Researcher: How does a nanobody grip a surface where greasy side chains lie among charged glutamates, across both helix and strand? The target is a putative quinol monooxygenase from the Klebsiella/Raoultella group.

Target sequence: MGMHVDLLVTLQPREDRVSELHESLLQLREASLAEPGCIDYRLGRAQSPCQKFYLSERWANEQALEKHEGMLHFIEGVQRIEACCLSVEIQKLVWSE

Starting nanobody: EVQLVESGGGLVQPGGSLRLSCAASGYAVSSLDSGWYRQAPGKGREFVAAIIYNGIITYADSVKGRFTISRDNSKNTVYLQMNSLRAEDTAVYYCAAWEVTTTLNMYWGQGTQVTVSS

This is the structural model for those sequences.
Amino acid sequence: MGMHVDLLVTLQPREDRVSELHESLLQLREASLAEPGCIDYRLGRAQSPCQKFYLSERWANEQALEKHEGMLHFIEGVQRIEACCLSVEIQKLVWSE
Amino acid sequence: EVQLVESGGGLVQPGGSLRLSCAASGYAVSSLDSGWYRQAPGKGREFVAAIIYNGIITYADSVKGRFTISRDNSKNTVYLQMNSLRAEDTAVYYCAAWEVTTTLNMYWGQGTQVTVSS
Repeated sequence: MGMHVDLLVTLQPREDRVSELHESLLQLREASLAEPGCIDYRLGRAQSPCQKFYLSERWANEQALEKHEGMLHFIEGVQRIEACCLSVEIQKLVWSE
Repeated sequence: EVQLVESGGGLVQPGGSLRLSCAASGYAVSSLDSGWYRQAPGKGREFVAAIIYNGIITYADSVKGRFTISRDNSKNTVYLQMNSLRAEDTAVYYCAAWEVTTTLNMYWGQGTQVTVSS
């Protein structure tokens, strides 16, 4: 059993692409939750007035995350998400208990 | 500086074949994910094929069995062999490289036109 991999992704949408980004992230979450190695996959929107989105992800291990990065839904999602964003930051982290 | 230069596009009859090449510079093709996307007139850019850094290969359903992506690390080049071409494959084909480490960064070539017409 490997160590969990926890990610926090911060997404700054382009002003005119907020709805498209939201739809893309919902689709990515749905497909990602169906992966056996996906333990948790939460999508959050910042409360007003901020326009940021956040993903909180937990993967069973590094291999599960690597497999995720090769899935069709991820690769298609990556292009759409990048197109909709000014920036996307990805942080591996350890949650405090 | 990351640069991607596509070549190999052209006019071909239905059922024909083309091989696209993407010569990369400024990075080793083995260190990033690589792929091909295409954009037909009046449509959005769509995924075609990818070979990610660890060697996993993924295709869009519309091209499975007809297209083959490959990577030659010694030539720092990614290829797309396109067989059994159809009119609906007509598009500008873009080579892409990306990483999803601390940021999401995508790099694009300028594209090469593929036209399938009788």

Modeller: All structures and binding outcomes here come from computation, not measurement. Numbering runs sequentially along each chain, without an antibody scheme. Initially, binder Y37, F47, T58 and W108 meet the target's helical surface, while the CDR3 loop reaches across to strand residues V88 and I90.

Researcher: How do A to L at position 50 and I to Q at position 56, in the binder's CDR2, change binding?

Modeller: They sharply erode predicted binding. A50 rests against target I75, I56 only grazes the surface, and the mutant has no reliable placement. Leucine may crowd I75, but neither mutation is isolated. The starting design remains the baseline.

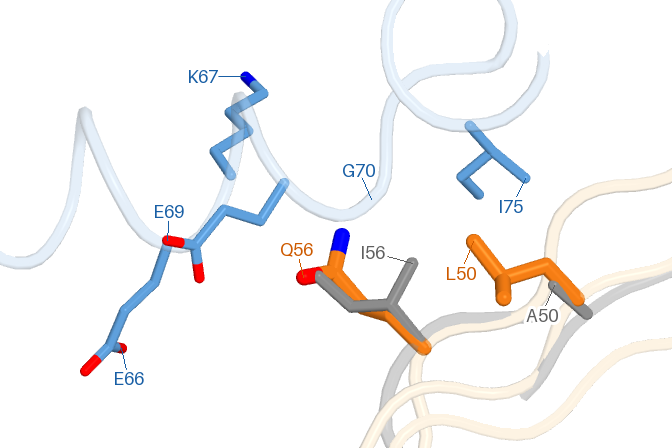
Binder A50L and I56Q are overlaid near target E66, G70 and I75, with old side chains gray, new ones orange and target residues blue. These views use one predicted model apiece and draw its polar contacts as dashes; the text counts only contacts that most of the models share.

Researcher: Do T to P at position 102 and T to Y at position 103 make a better or worse binder?

Modeller: A better one, as predicted, and both enter the baseline. In CDR3, P102 keeps the backbone hydrogen bond to target I90, while Y103 lies against target E89, which threonine hardly reached. Proline may stiffen the loop and the ring may add contact surface, though their shares are unknown. Binder V100 trades target E69 for I90, Y37 loses its hydrogen bond to target I75, and M106 leaves target V78.

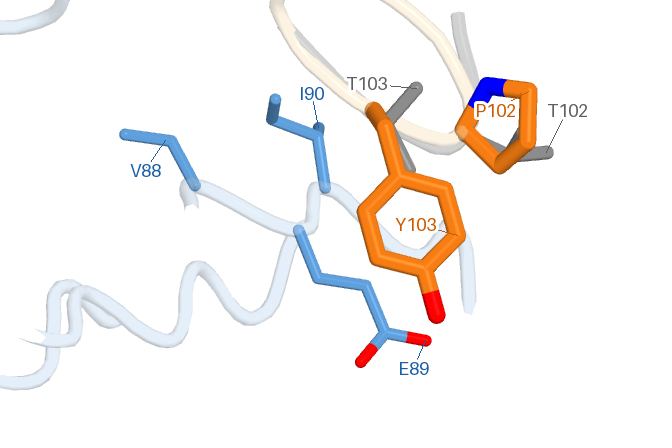
Binder T102P and T103Y appear beside target V88, E89 and I90.

Researcher: Should M to Y at position 106 be avoided?

Modeller: Yes, predicted binding drops steeply. This CDR3 methionine lies against target Q79 and E82. With tyrosine, the binder shifts and the position has no stable contact, suggesting that a rigid ring fits poorly.

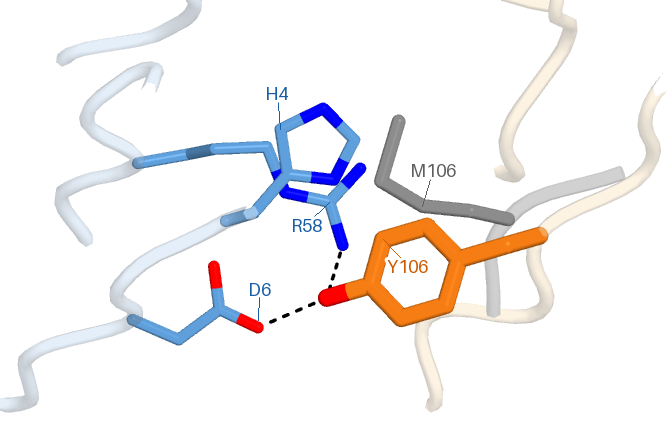
Binder M106Y is overlaid in the variant's pose near target H4, D6 and R58.

Researcher: Is N to L at position 54 a gain or a loss?

Modeller: Seemingly a large loss in predicted binding. N54, in CDR2, only brushes target E66, yet the mutant has no dependable pose. That faint contact does not explain it.

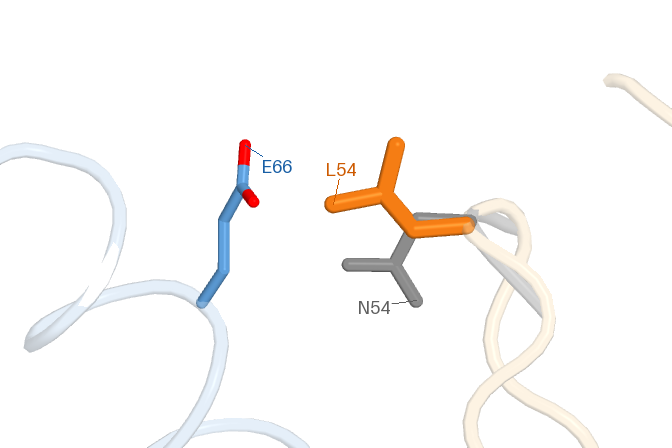
Binder N54L is overlaid near target E66.

Researcher: Do A to G at position 50, P to I at position 102 and L to E at position 104 hurt binding?

Modeller: Yes, badly, in the prediction, leaving no convincing pose. Binder L104 nestles against target V78, E82 and V88, so glutamate would put negative charge beside hydrophobic groups and another acid. Glycine and the loss of proline could also loosen the binder.

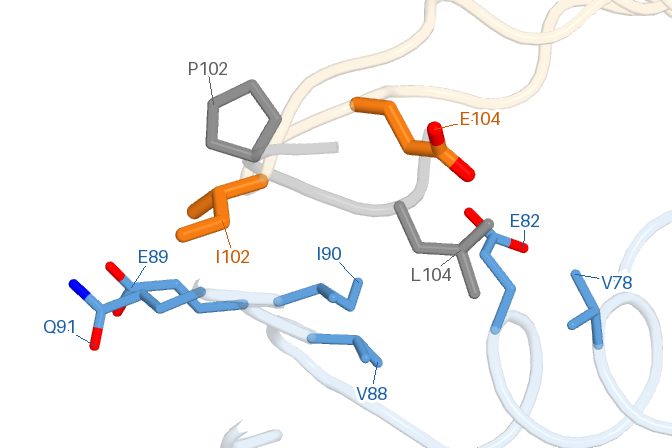
Binder L104E and P102I are overlaid near target V78, E82, V88 and I90.

Researcher: Should I expect V to L at position 100 to leave binding intact or change it?

Modeller: Expect a change for the better, and L100 joins the baseline. This CDR3 residue keeps target F74 and exchanges I90 for E69. Its extra carbon plausibly improves its reach along the helix.

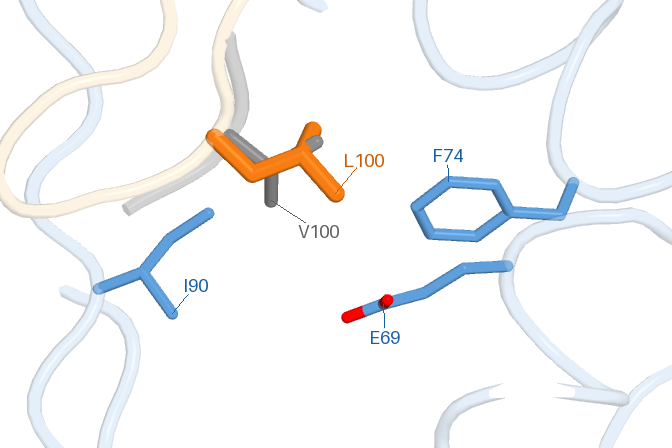
Binder V100L appears with target E69, F74 and I90.

Researcher: What do L to V at position 104 and M to H at position 106 do?

Modeller: They severely erode modelled binding, and the pose becomes uncertain. Both original side chains touch target E82. Valine shortens one, and histidine makes the other a polar ring; either could disturb the fit.

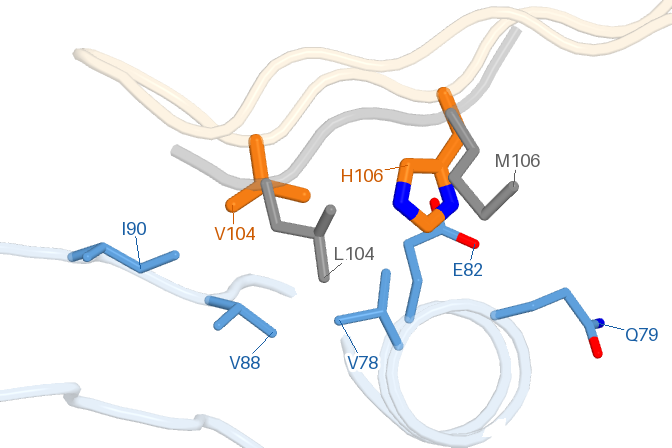
Binder L104V and M106H are overlaid near target Q79, E82 and V88.

Researcher: Does N to Y at position 54 give a better or worse binder?

Modeller: A far worse one, by prediction. The binder moves, and the slight contact with target E66 has no lasting replacement. The ring apparently finds nothing useful to hold.

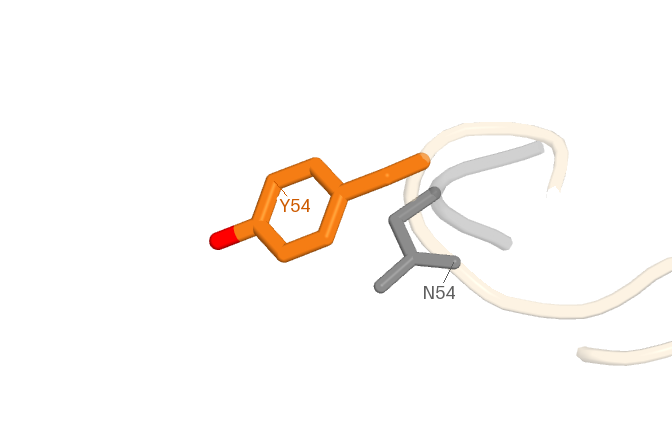
Binder N54Y is overlaid in the variant's pose, with no target residue close enough to draw.

Researcher: Should I avoid combining L to V at position 104, N to K at position 105 and M to Y at position 106?

Modeller: Yes, computed binding falls heavily, with no trustworthy pose. Binder N105 has no stable contact to lose, but its neighbours cover target Q79, E82 and V88. Y106 is a suspect, being already damaging alone.

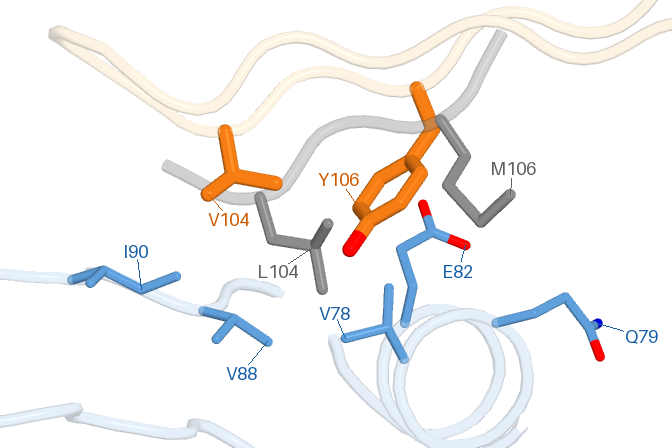
Binder L104V and M106Y are overlaid near target Q79, E82 and V88.

Researcher: Is N to F at position 54 a gain or a loss?

Modeller: A large predicted loss, with no settled placement. Three bulkier, more hydrophobic replacements now fare poorly near target E66. Asparagine may support the loop's shape, though the contacts cannot show that.

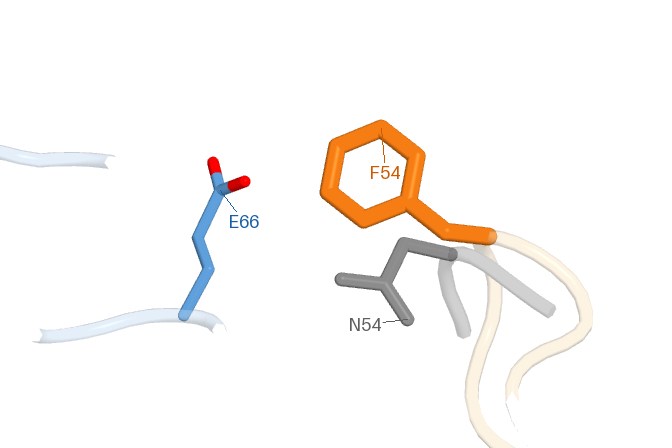
Binder N54F is overlaid near target E66.

Researcher: Does Y to E at position 59 hurt binding?

Modeller: No, predicted binding is essentially unchanged. Either CDR2 residue merely skims target L72, probably leaving the charge free to face water. The baseline keeps tyrosine.

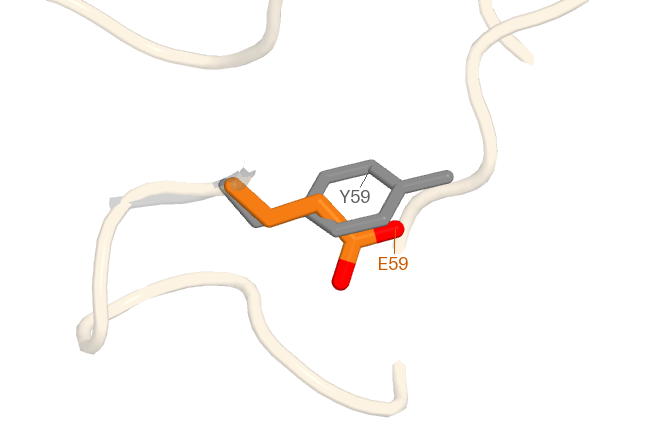
Binder Y59E appears with no target residue close enough to draw.

Researcher: Do N to S at position 54, I to L at position 56 and L to D at position 104 leave binding intact?

Modeller: They change predicted binding greatly for the worse, and no clear pose emerges. The CDR2 pair hardly touches the target, whereas aspartate would bring charge against target V78, V88 and E82. Still, position 54 is sensitive too, so blame cannot be assigned.

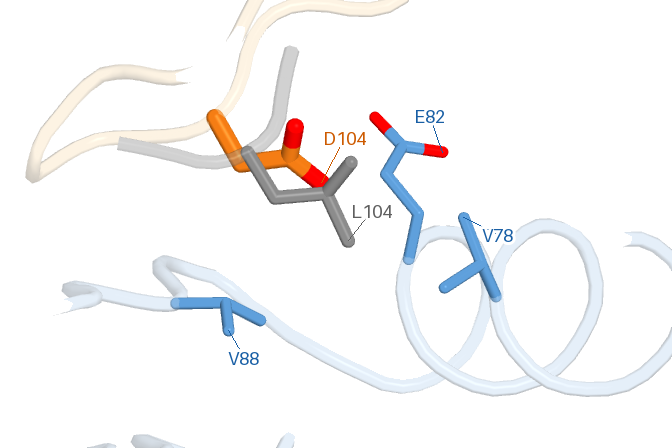
Binder L104D is overlaid near target V78, E82 and V88.

Researcher: How do I to W at position 52, Y to S at position 53 and Y to F at position 103 affect binding?

Modeller: They strongly erode computed binding, leaving the placement unresolved. Tryptophan may be too bulky where I52 skirts target E69, G70 and I75. But the design also removes a ring near target E66 and a hydroxyl from the residue covering target E89.

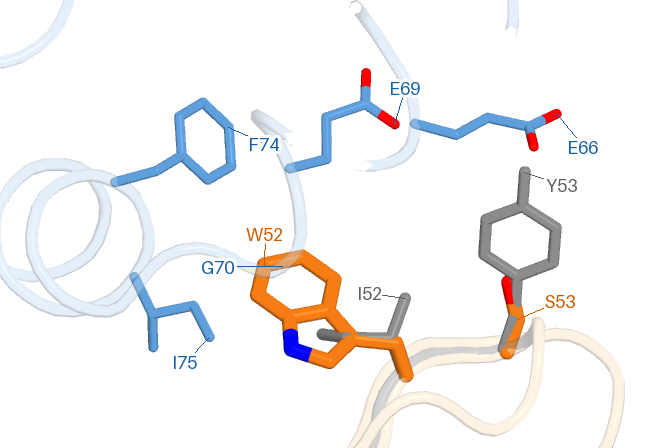
Binder I52W and Y53S are overlaid near target E66, E69, G70 and I75.

Researcher: Do I to L at position 52, Y to K at position 53 and L to V at position 104 make a better or worse binder?

Modeller: A better predicted binder, and all three enter the baseline. V104 keeps target E82 and V88, including the backbone hydrogen bond to V88, and swaps V78 for I90. L52 remains peripheral. K53 might suit the acidic surroundings, but makes no persistent contact. No single mutation earns the credit, though valine's earlier losses now seem attributable to its partners or context.

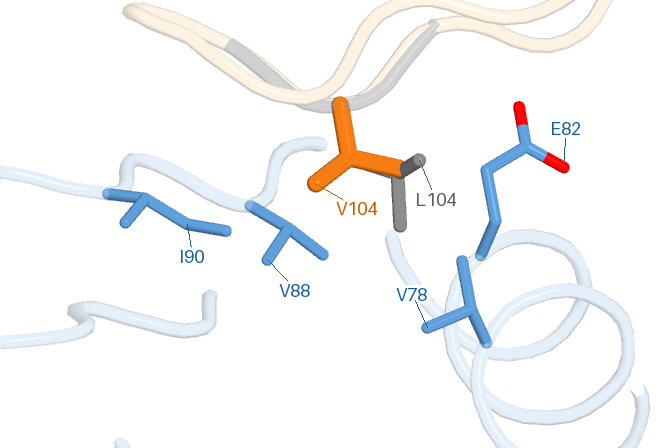
Binder L104V appears with target V78, E82, V88 and I90.

Researcher: Should L to F at position 100 be avoided?

Modeller: Yes, modelled binding drops. Phenylalanine still meets target E69 and F74, but binder T101 loses target I90. The larger ring may nudge the loop away from the strand.

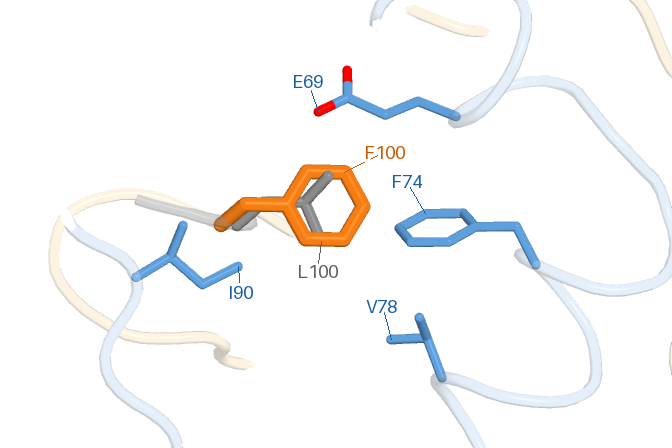
Binder L100F appears with target E69, F74, V78 and I90.

Researcher: Is M to R at position 106 a gain or a loss?

Modeller: Seemingly a loss in predicted binding. Arginine retains target Q79 and E82 and adds a salt bridge to E82. That pairing may not repay the cost of stripping water from the charges.

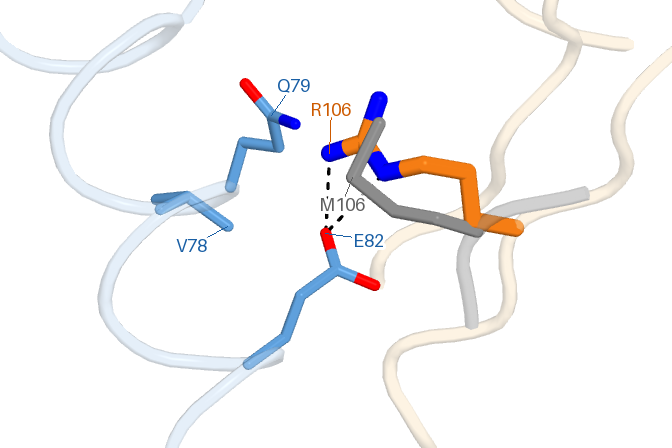
Binder M106R appears with target V78, Q79 and E82.

Researcher: Do L to D at position 52 and P to Y at position 102 hurt binding?

Modeller: Yes, predicted binding suffers greatly, and no credible pose remains. Aspartate could repel target E69, while losing proline could relax the backbone that bonds to target I90. The effects cannot be separated.

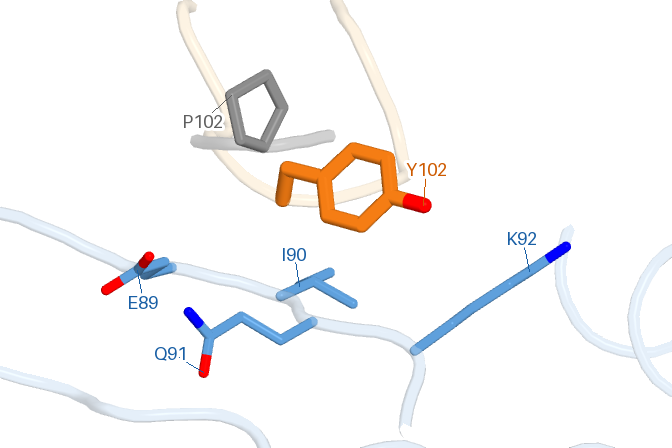
Binder P102Y is overlaid near target E89, I90, Q91 and K92.

Researcher: Which design is best overall?

Modeller: The one carrying L52, K53, L100, P102, Y103 and V104. It is predicted to bind far better than the start, with a confidently modelled interface.

Final sequence: EVQLVESGGGLVQPGGSLRLSCAASGYAVSSLDSGWYRQAPGKGREFVAAILKNGIITYADSVKGRFTISRDNSKNTVYLQMNSLRAEDTAVYYCAAWELTPYVNMYWGQGTQVTVSS

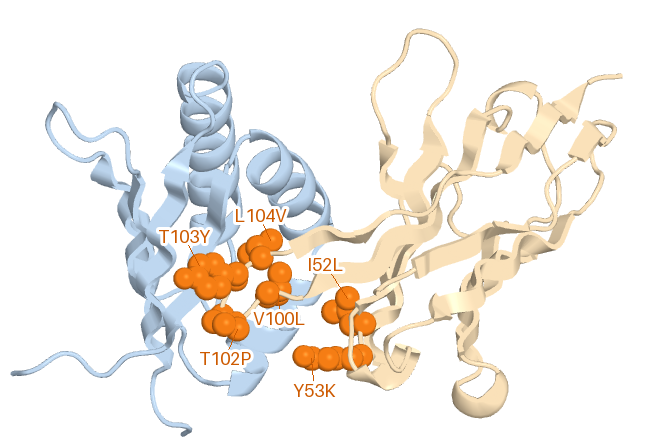
The final complex shows the target in pale blue and the binder in pale orange, with side chains differing from the start as orange spheres.

Researcher: What does this target want from a binder?

Modeller: The predictions favor aromatic binder residues Y37, F47 and W108 against the helical surface, with T58 hydrogen bonding to the backbone of target G70. In CDR3, they favor backbone pairing from positions 102 and 104 to target I90 and V88. The preferred side chains are leucine at 100, proline and tyrosine together at 102 and 103, an aliphatic residue at 104 and flexible methionine at 106. They also favor keeping N54, despite its slight contact.

They disfavor phenylalanine at 100 and tyrosine or arginine at 106. On weaker evidence from combined mutations, they also disfavor extra bulk at 50 or 52 and acidic residues at 52 or 104.